Student: The target is a tail fiber assembly protein from Hafnia, or possibly one domain of it, and the binder is an antibody Fv.

Target sequence: MFDNAVIKNPRTNNKAIYIDLDIDCDGEIYPYTATPTDTEVSSVVLYHRALAGDFGEVVILDRDFAAENEAIKSERIGEADRQIALLNDAIELDMATEGEKEAFTTWRKYRVLLNRIDTNGHDIEWPTPPQ

Starting design: VH: EVQLQESGPSLVKPSQTLSLTCSVTGDSITKYAWSWIRKFPGNKLEYMGYIDWEGDTLYHPSLKSRISITRDTSKNQYYLQLNSVTTEDTATYYCARFGLAYWGQGTSVTVSS VL: DIVLTQSPATLSVTPGDSVSLSCRASQSVYTLLHWYQQKSHESPRLLIKYASERVSGIPSRFSGSGSGTDFTLSINSVETEDFGMYFCQQFLLLLLTFGGGTKLEIK

The two are predicted to dock like this:
């Protein structure tokens, strides 16, 4: 189904160097980096098409904030996963203290809120990590 | 549908500044890059430059000392200033969206004493 | 600077003739070349984008071909409304440039 690819969501934090795109092949989204200096002709053509507005408004990314936010989200989910796994062991073995049961609920709520964060969005409100 | 319309004087004296306005309707100018092009007597087209969605500009090297392209996003307009005009600047001036699929109607400007 | 050389400068034809207009670039522009028609007292009209993609609403008698440095605009069975100027334009460098034009006129 190569003929059904849709190109969308142009975005960049440095338009002179690159424009990132999403290539939607029948619902499968593949990120693609188009550059004006690529040896791949299709990359050069897509870069210029994006500048011309063929794929709509180019979203301005702010100093790689999307990549930084993704890294923050990934790290915090990883910590939540570790904490929940340890607490769950104690619960399943019927060895959990009341404090551990409370922490289990708190860490799971925190992980739910983290998963809802759109790292490409504006005005991100990060949930507070449990102590 | 995006529409563009040039406005400004049809006659400018040598050494004065030519000032043109492009009024854009049907979309916000903050989304795209926008161009000025001119056609000389003799049917030669010259790309003058653009202003992009971040307000950055690029100008034809032969014009860089005299040209300024600016915008007012609250009015959805962008502007051409060309300083120190001569009779060689007599042309029809067009505004167009970068990519040049959408053009204004053009405005004829004569530089004459 | 990328120089676009159009030939011929003038093409005199009878309605019904089929014609080809040439545009040659001083360096490869890949497929980043557009074709425009301009009639007297009108704005340029984009006919073909990216060398070969006909714009919606442009009659099928217009077609474009080529890549790299050599490009052709073809008009099958020229109609009376087709007379005017034709320009090619490169889109590889952000400082866009136009060819010198081909005038299509009635013989």
């Amino acid at each position: 189904m190569f003929d059904n690819a849709v190109i969308k969501n142009p975005r960049t934090n440095n338009k002179a160097i690159y424009i990132d795109l999403d290539i939607d092949c029948d619902g499968e989204i593949y990120p693609y980096t188009a550059t004006p200096t690529d040896t791949e002709v299709s990359s050069v053509v897509l870069y210029h098409r994006a500048l011309a507005g063929d794929f709509g408004e180019v979203v301005i990314l702010d100093r790689d904030f999307a990549a930084e936010n993704e890294a923050i989200k990934s790290e915090r989910i990883g910590e939540a996963d570790r904490q929940i796994a340890l607490l769950n062991d104690a619960i399943e073995l019927d060895m959990a203290t009341e404090g551990e049961k409370e922490a289990f609920t708190t860490w799971r709520k925190y992980r739910v809120l983290l998963n809802r964060i759109d790292t490409n969005g504006h005005d991100i409100e990060w949930p507070t990590p449990p102590q | 549908e995006v529409q563009l319309q040039e406005s400004g004087p049809s006659l400018v004296k040598p050494s004065q500044t030519l000032s043109l306005t492009c009024s854009v309707t049907g979309d916000s100018i903050t989304k795209y890059a926008w161009s000025w092009i001119r056609k000389f007597p003799g049917n030669k087209l010259e790309y003058m430059g653009y202003i992009d969605w971040e307000g950055d500009t690029l100008y034809h090297p032969s014009l860089k000392s005299r040209i300024s392209i600016t915008r007012d996003t609250s009015k959805n307009q962008y502007y051409l200033q060309l300083n120190s005009v001569t009779t060689e600047d007599t042309a029809t001036y067009y505004c167009a969206r970068f990519g040049l699929a959408y053009w204004g109607q053009g405005t004829s400007v004569t530089v004459s004493s | 600077d990328i120089v676009l050389t159009q030939s011929p400068a003038t093409l005199s034809v009878t309605p019904g003739d089929s014609v080809s207009l040439s545009c040659r670039a001083s360096q490869s522009v890949y497929t980043l070349l557009h074709w425009y028609q301009q009639k007297s007292h009108e704005s340029p009209r984009l006919l073909i984008k990216y060398a070969s993609e006909r714009v919606s609403g442009i009659p099928s008698r217009f077609s474009g071909s080529g890549s790299g440095t050599d490009f052709t605009l073809s008009i099958n069975s020229v109609e009376t409304e087709d007379f005017g100027m034709y320009f090619c334009q490169q889109f590889l460098l952000l400082l866009l440039t136009f060819g010198g034009g081909t005038k299509l006129e009635i013989k």

Where is the site?

Tutor: It spans a helical stretch from V41 to A52, the following loop out to I60, and K15 on another loop. Binder residues are marked heavy or light and numbered sequentially along each chain; unmarked residues are the target's. All structures and outcomes here are model predictions, untested by experiment.

Student: Does heavy Y32Q/light F91Q improve affinity over the starting design?

Tutor: No, predicted affinity drops. Heavy Y32 lies against G53 and G56, which glutamine only grazes. Light Q91 keeps its backbone hydrogen bond to H48 and adds a bond to that residue's backbone, but loses the ring's packing on H48 and A52. The extra bond apparently cannot repay the lost packing.

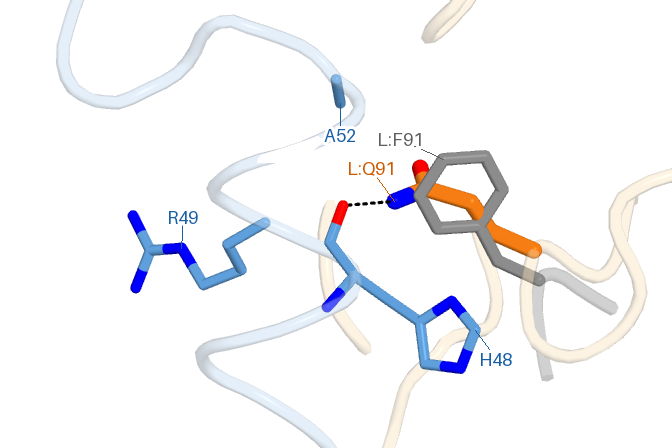
Light F91Q beside H48, R49 and A52, with the old side chain gray, the new one orange and target residues blue. Only one of the repeated predictions is pictured each time, with dashes for its possible hydrogen bonds; the discussion ignores those that don't recur across predictions.

Student: Estimate whether heavy Y32D/light Y50R improves, impairs or maintains binding.

Tutor: It likely impairs binding severely, with no reliable pose predicted. Heavy Y32 loses its ring, as does light Y50, which rests on R49 and D54 and hydrogen-bonds to D54. Arginine might be repelled by R49, and aspartate by nearby E57, but that is inference.

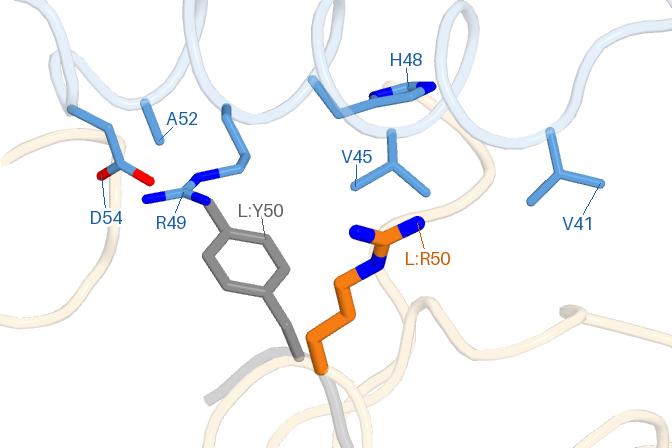
Light Y50R near R49 and D54, with the variant laid onto the earlier pose.

Student: Is the heavy E54Q/light L94I variant a stronger or weaker binder than the best design so far?

Tutor: A much weaker one, as modelled. Heavy Q54 still touches K15 and I60, but a neutral hydrogen bond replaces the salt bridge to K15. Light L94 brushes H48 and L51, while isoleucine makes no lasting contact. Lost charge pairing may contribute, though the edits cannot be separated.

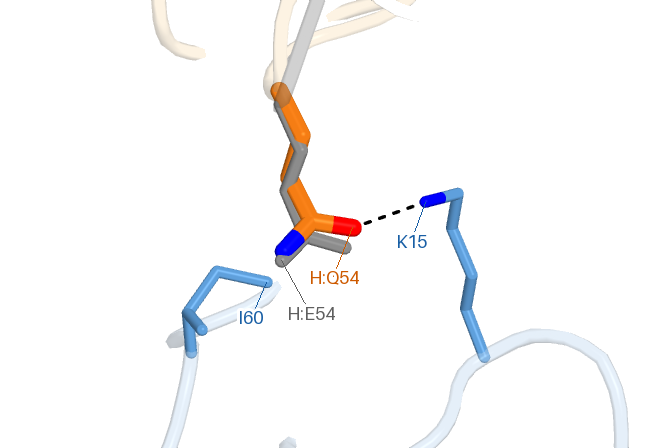
Heavy E54Q beside K15 and I60.

Student: Does heavy R97K/light L32Y raise affinity?

Tutor: No, computed affinity falls sharply, and the pose is uncertain. Heavy R97 only skims A52 and G53, while light L32 fits against V45 and H48. Tyrosine may be too bulky for that spot.

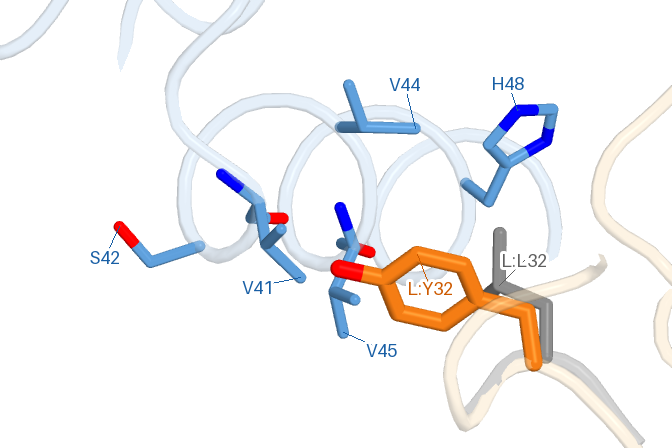
Light L32Y near V45 and H48, with the variant laid onto the earlier pose.

Student: What do you expect from heavy R97W/G99Y?

Tutor: It likely impairs predicted binding greatly. Heavy W97 just brushes A52. Heavy Y99 packs on L51 and A52, where glycine hardly reached the target, but heavy F98 loses L51 and heavy Y32 loses G56. The added bulk seems to displace its neighbors.

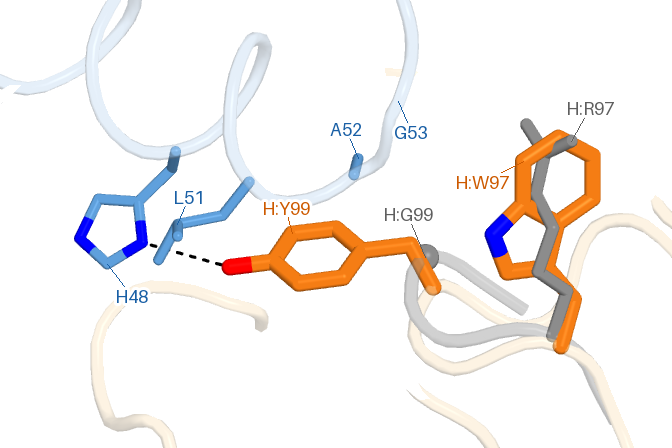
Heavy G99Y and R97W near H48, L51, A52 and G53.

Student: Which describes heavy D56Y/light L92F, stronger or weaker?

Tutor: Far weaker in the prediction, and the pose changes. Heavy D56 forms a salt bridge with K15, and the light L92 backbone bonds to H48. In the variant, heavy Y56 meets R11 and D22, and light F92 meets Y18. These contacts replace the original arrangement and evidently do not make up for it.

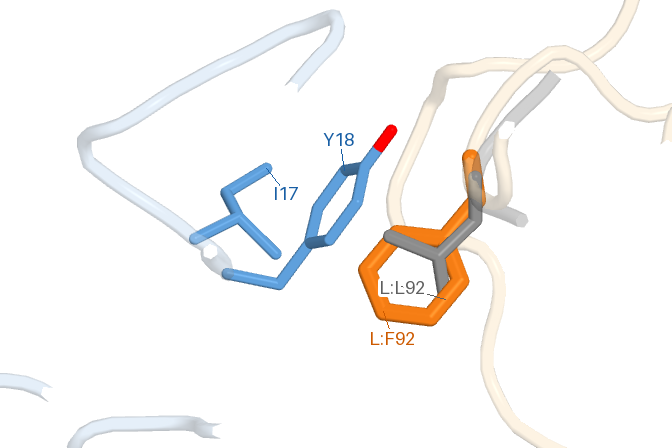
Light L92F near I17 and Y18, with the old binder laid onto the new pose.

Student: Does affinity improve with heavy R97K/F98Y?

Tutor: No, predicted affinity declines. Heavy K97 loses arginine's faint touch on A52 and G53, and heavy Y98 packs on L51 as phenylalanine does. Heavy K31 even gains a salt bridge to E57, so the contacts do not explain the decline.

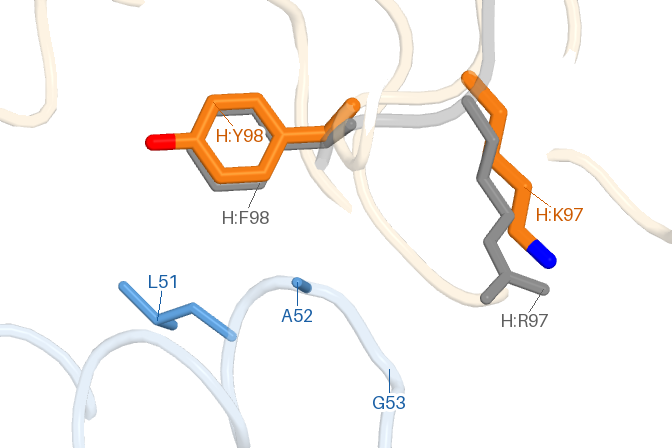
Heavy F98Y and R97K near L51, A52 and G53.

Student: Estimate the effect of heavy E54S/G99F.

Tutor: It likely impairs binding badly, and no dependable pose is computed. Serine cannot replace heavy E54's salt bridge to K15, and phenylalanine puts a ring where heavy G99 sits near A52. Lost charge, crowding or both could be responsible.

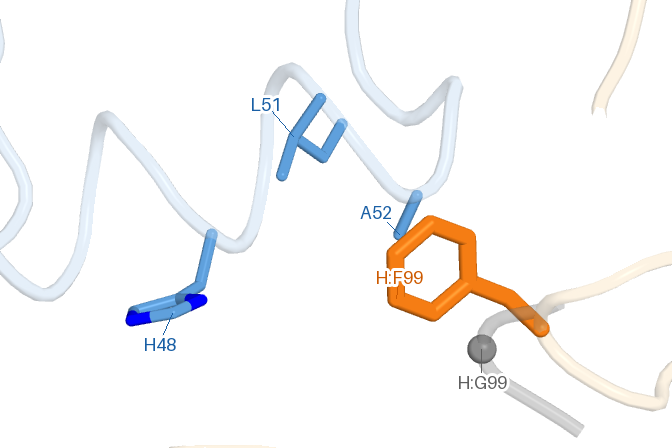
Heavy G99F near H48, L51 and A52.

Student: Is heavy R97L/light L32V the stronger binder or the weaker?

Tutor: Much weaker by prediction, with an unresolved pose. Valine is shorter than light L32 and may fit V45 and H48 less well. Heavy R97 hardly contacts the target, but might support its own loop in a way leucine cannot.

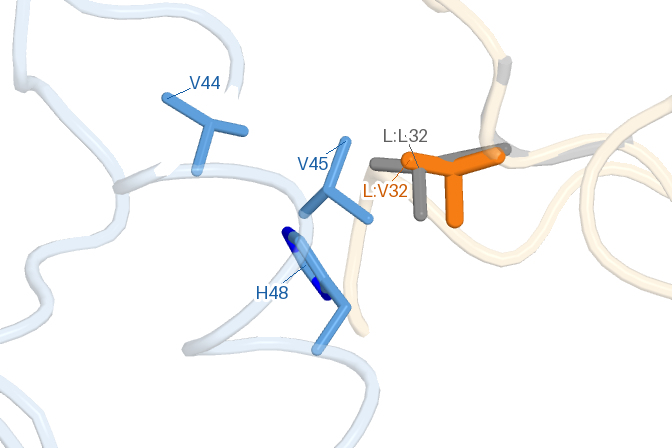
Light L32V near V44, V45 and H48.

Student: Does heavy D52E/G99S increase affinity?

Tutor: No, expected affinity drops steeply, without a trustworthy pose. Glutamate keeps the charge that pairs heavy D52 with K15, but lengthens its reach. Serine restricts backbone shapes open to heavy G99. Even modest substitutions may upset the geometry here.

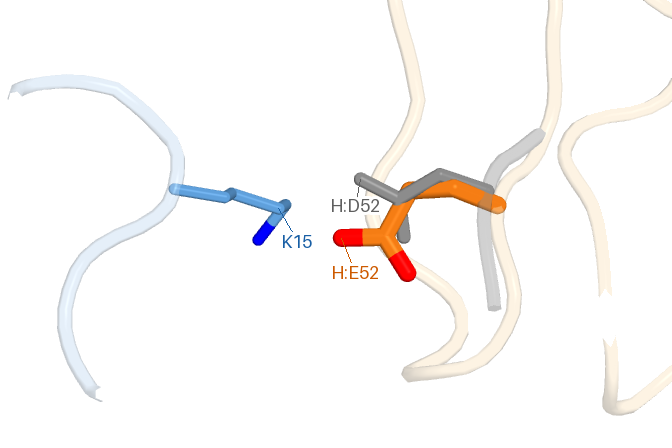
Heavy D52E near K15, with the variant laid onto the earlier pose.

Student: Would light Y30L/T31I improve, impair or maintain binding?

Tutor: It likely improves binding, according to the model. Light L30 keeps tyrosine's packing on V41 and V44, and light I31 packs on V45, which threonine only grazes. Nonpolar side chains plausibly suit this valine patch. Both edits carry forward into the best design so far.

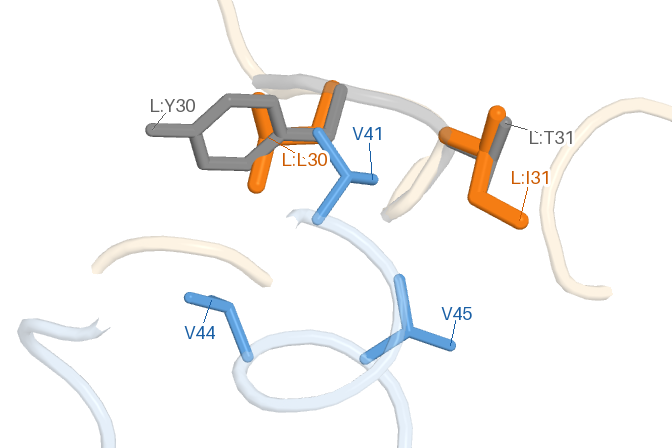
Light Y30L and T31I against V41, V44 and V45.

Student: Against that design, is heavy A33I/light F91A stronger or weaker?

Tutor: Stronger, as predicted. Heavy I33 reaches K15, where alanine has no steady contact. Light A91 gives up the ring's packing on H48 and A52 but makes a backbone hydrogen bond to H48. Heavy Y50 now bonds to K15 and light E53 pairs with R49, while heavy E54 and D56 lose their salt bridges to K15. Neither edit can be credited alone, and both are kept.

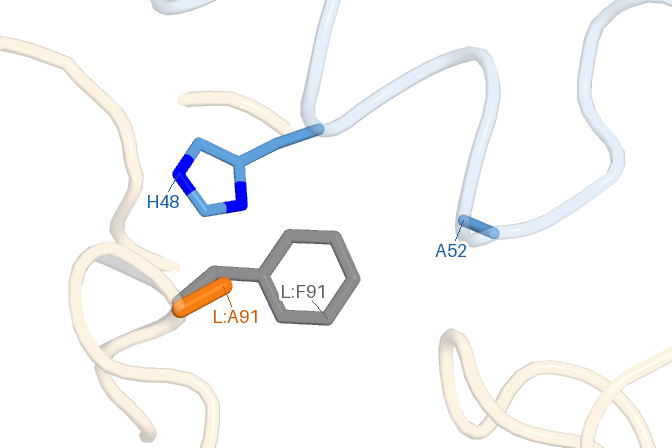
Light F91A beside H48 and A52.

Student: Does heavy Y32R/light L30F improve affinity?

Tutor: No, modelled affinity drops. Heavy R32 bonds to the G56 backbone and still touches E57, but loses tyrosine's packing on G53 and G56. Light F30 contacts V41 and V44 just as leucine does. A flat ring may cover the exposed glycine backbone better than arginine can.

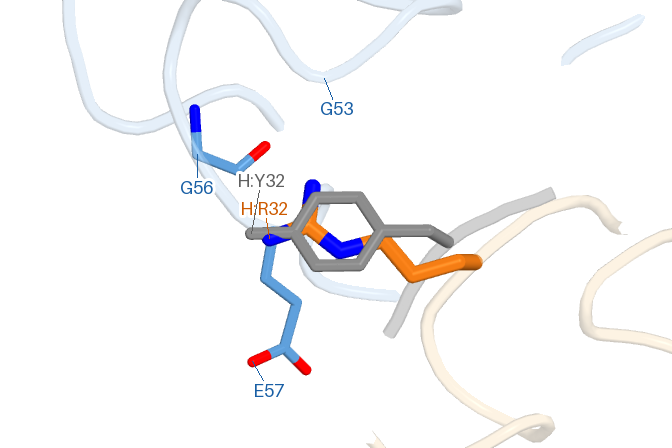
Heavy Y32R beside G53, G56 and E57.

Student: Estimate how heavy Y32N/light A91I affects binding.

Tutor: It likely causes a large loss in predicted binding. Heavy N32 no longer holds onto G53, G56 or E57. Light I91 keeps the backbone bond to H48 without adding packing. Light K49 gains a salt bridge to D54, apparently too little to compensate.

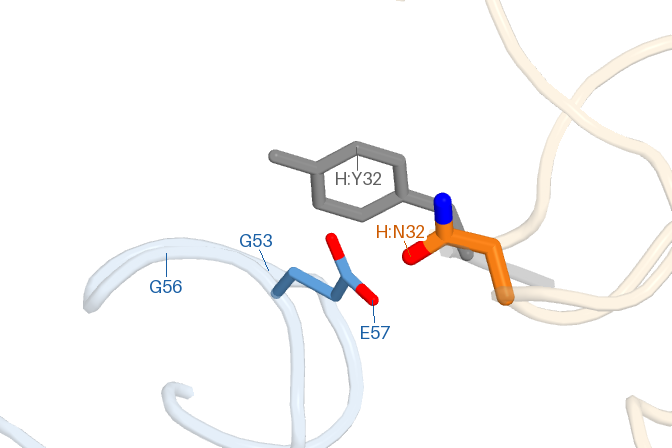
Heavy Y32N near G53, G56 and E57.

Student: Which fits heavy R97T/light L32P, stronger or weaker?

Tutor: Far weaker, as computed. Heavy T97 loses the slight contact with A52 and G53, and light P32 keeps H48 but loses V45. Light L30 also leaves V41, and light Y50 loses its hydrogen bond to D54. Proline may distort the loop facing the helix.

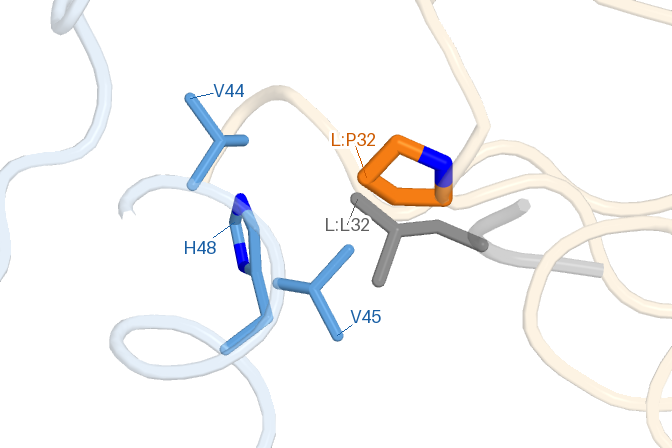
Light L32P near V44, V45 and H48.

Student: Is affinity higher with light L32D/L94I?

Tutor: No, predicted affinity is much lower. Light D32 hydrogen-bonds to H48 but gives up V45, and light I94 retains only a glancing contact with L51. Heavy I33 and Y50 let go of K15, although heavy E54 regains its salt bridge. A charge beside the valines is probably costly.

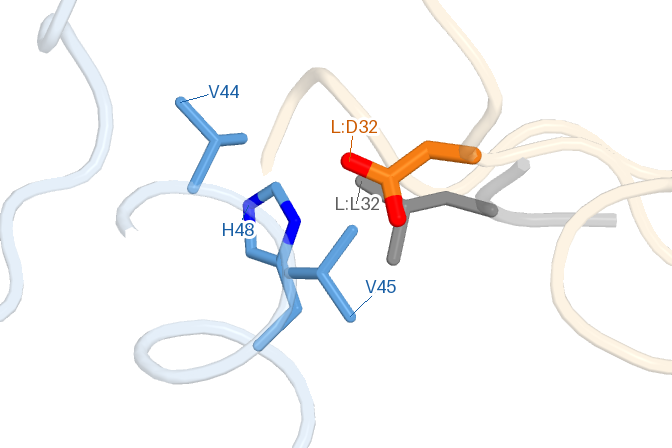
Light L32D near V44, V45 and H48.

Student: Estimate the effect of heavy W53F/F98Y.

Tutor: It likely improves predicted binding, and both edits are kept. Heavy F53 covers K15, L51, V58 and I60 as tryptophan does, and heavy Y98 touches A52 as well as L51. Heavy I33 moves from K15 to L51, and heavy E54 pairs with K15 again as heavy Y50 releases it. The smaller ring may let its neighbors settle. Heavy F98Y also appears in the weaker variant with heavy R97K, so its own contribution is unclear.

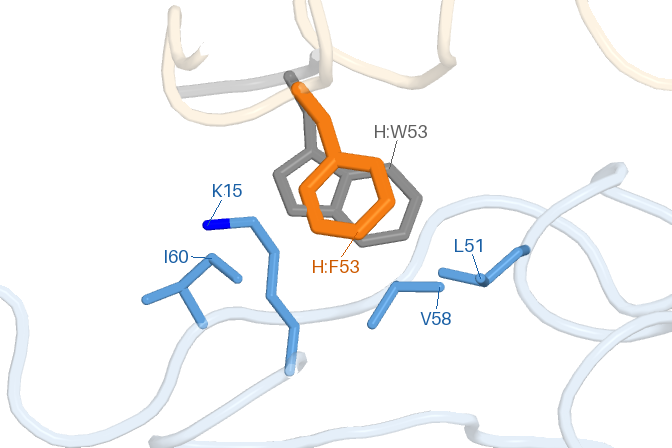
Heavy W53F beside K15, L51, V58 and I60, with the old binder laid onto the new pose.

Student: Which design is best overall?

Tutor: The one combining heavy A33I/W53F/F98Y with light Y30L/T31I/F91A. It is predicted to bind far better than the start, with a confidently modelled interface.

Final design: VH: EVQLQESGPSLVKPSQTLSLTCSVTGDSITKYIWSWIRKFPGNKLEYMGYIDFEGDTLYHPSLKSRISITRDTSKNQYYLQLNSVTTEDTATYYCARYGLAYWGQGTSVTVSS VL: DIVLTQSPATLSVTPGDSVSLSCRASQSVLILLHWYQQKSHESPRLLIKYASERVSGIPSRFSGSGSGTDFTLSINSVETEDFGMYFCQQALLLLLTFGGGTKLEIK

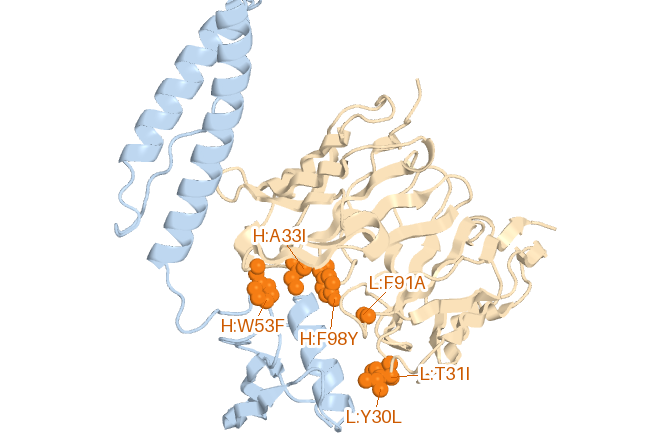
The whole final complex, with the target pale blue, the binder pale orange and side chains that differ from the start as orange spheres.

Student: What does this target want from a binder?

Tutor: The predictions favor aliphatic side chains at light 30, 31 and 32 against V41, V44 and V45. H48 takes backbone hydrogen bonds from light 91 and 92, and alanine suffices at light 91. Light Y50 covers R49 and D54, while heavy Y32 lies over G53 and G56. Heavy I33, F53 and Y98 gather around L51, with the heavy F53 ring extending to V58 and I60. Acidic heavy D52, E54 and D56 meet K15, though not every salt bridge persists in every improved design.

They disfavor replacing heavy Y32, R97 or G99, or light L32, and trading packing for an extra hydrogen bond. Variants that alter the acids around K15 also fare poorly. Since every edit comes with a partner, these cautions rest on recurring patterns and do not isolate any single residue's effect.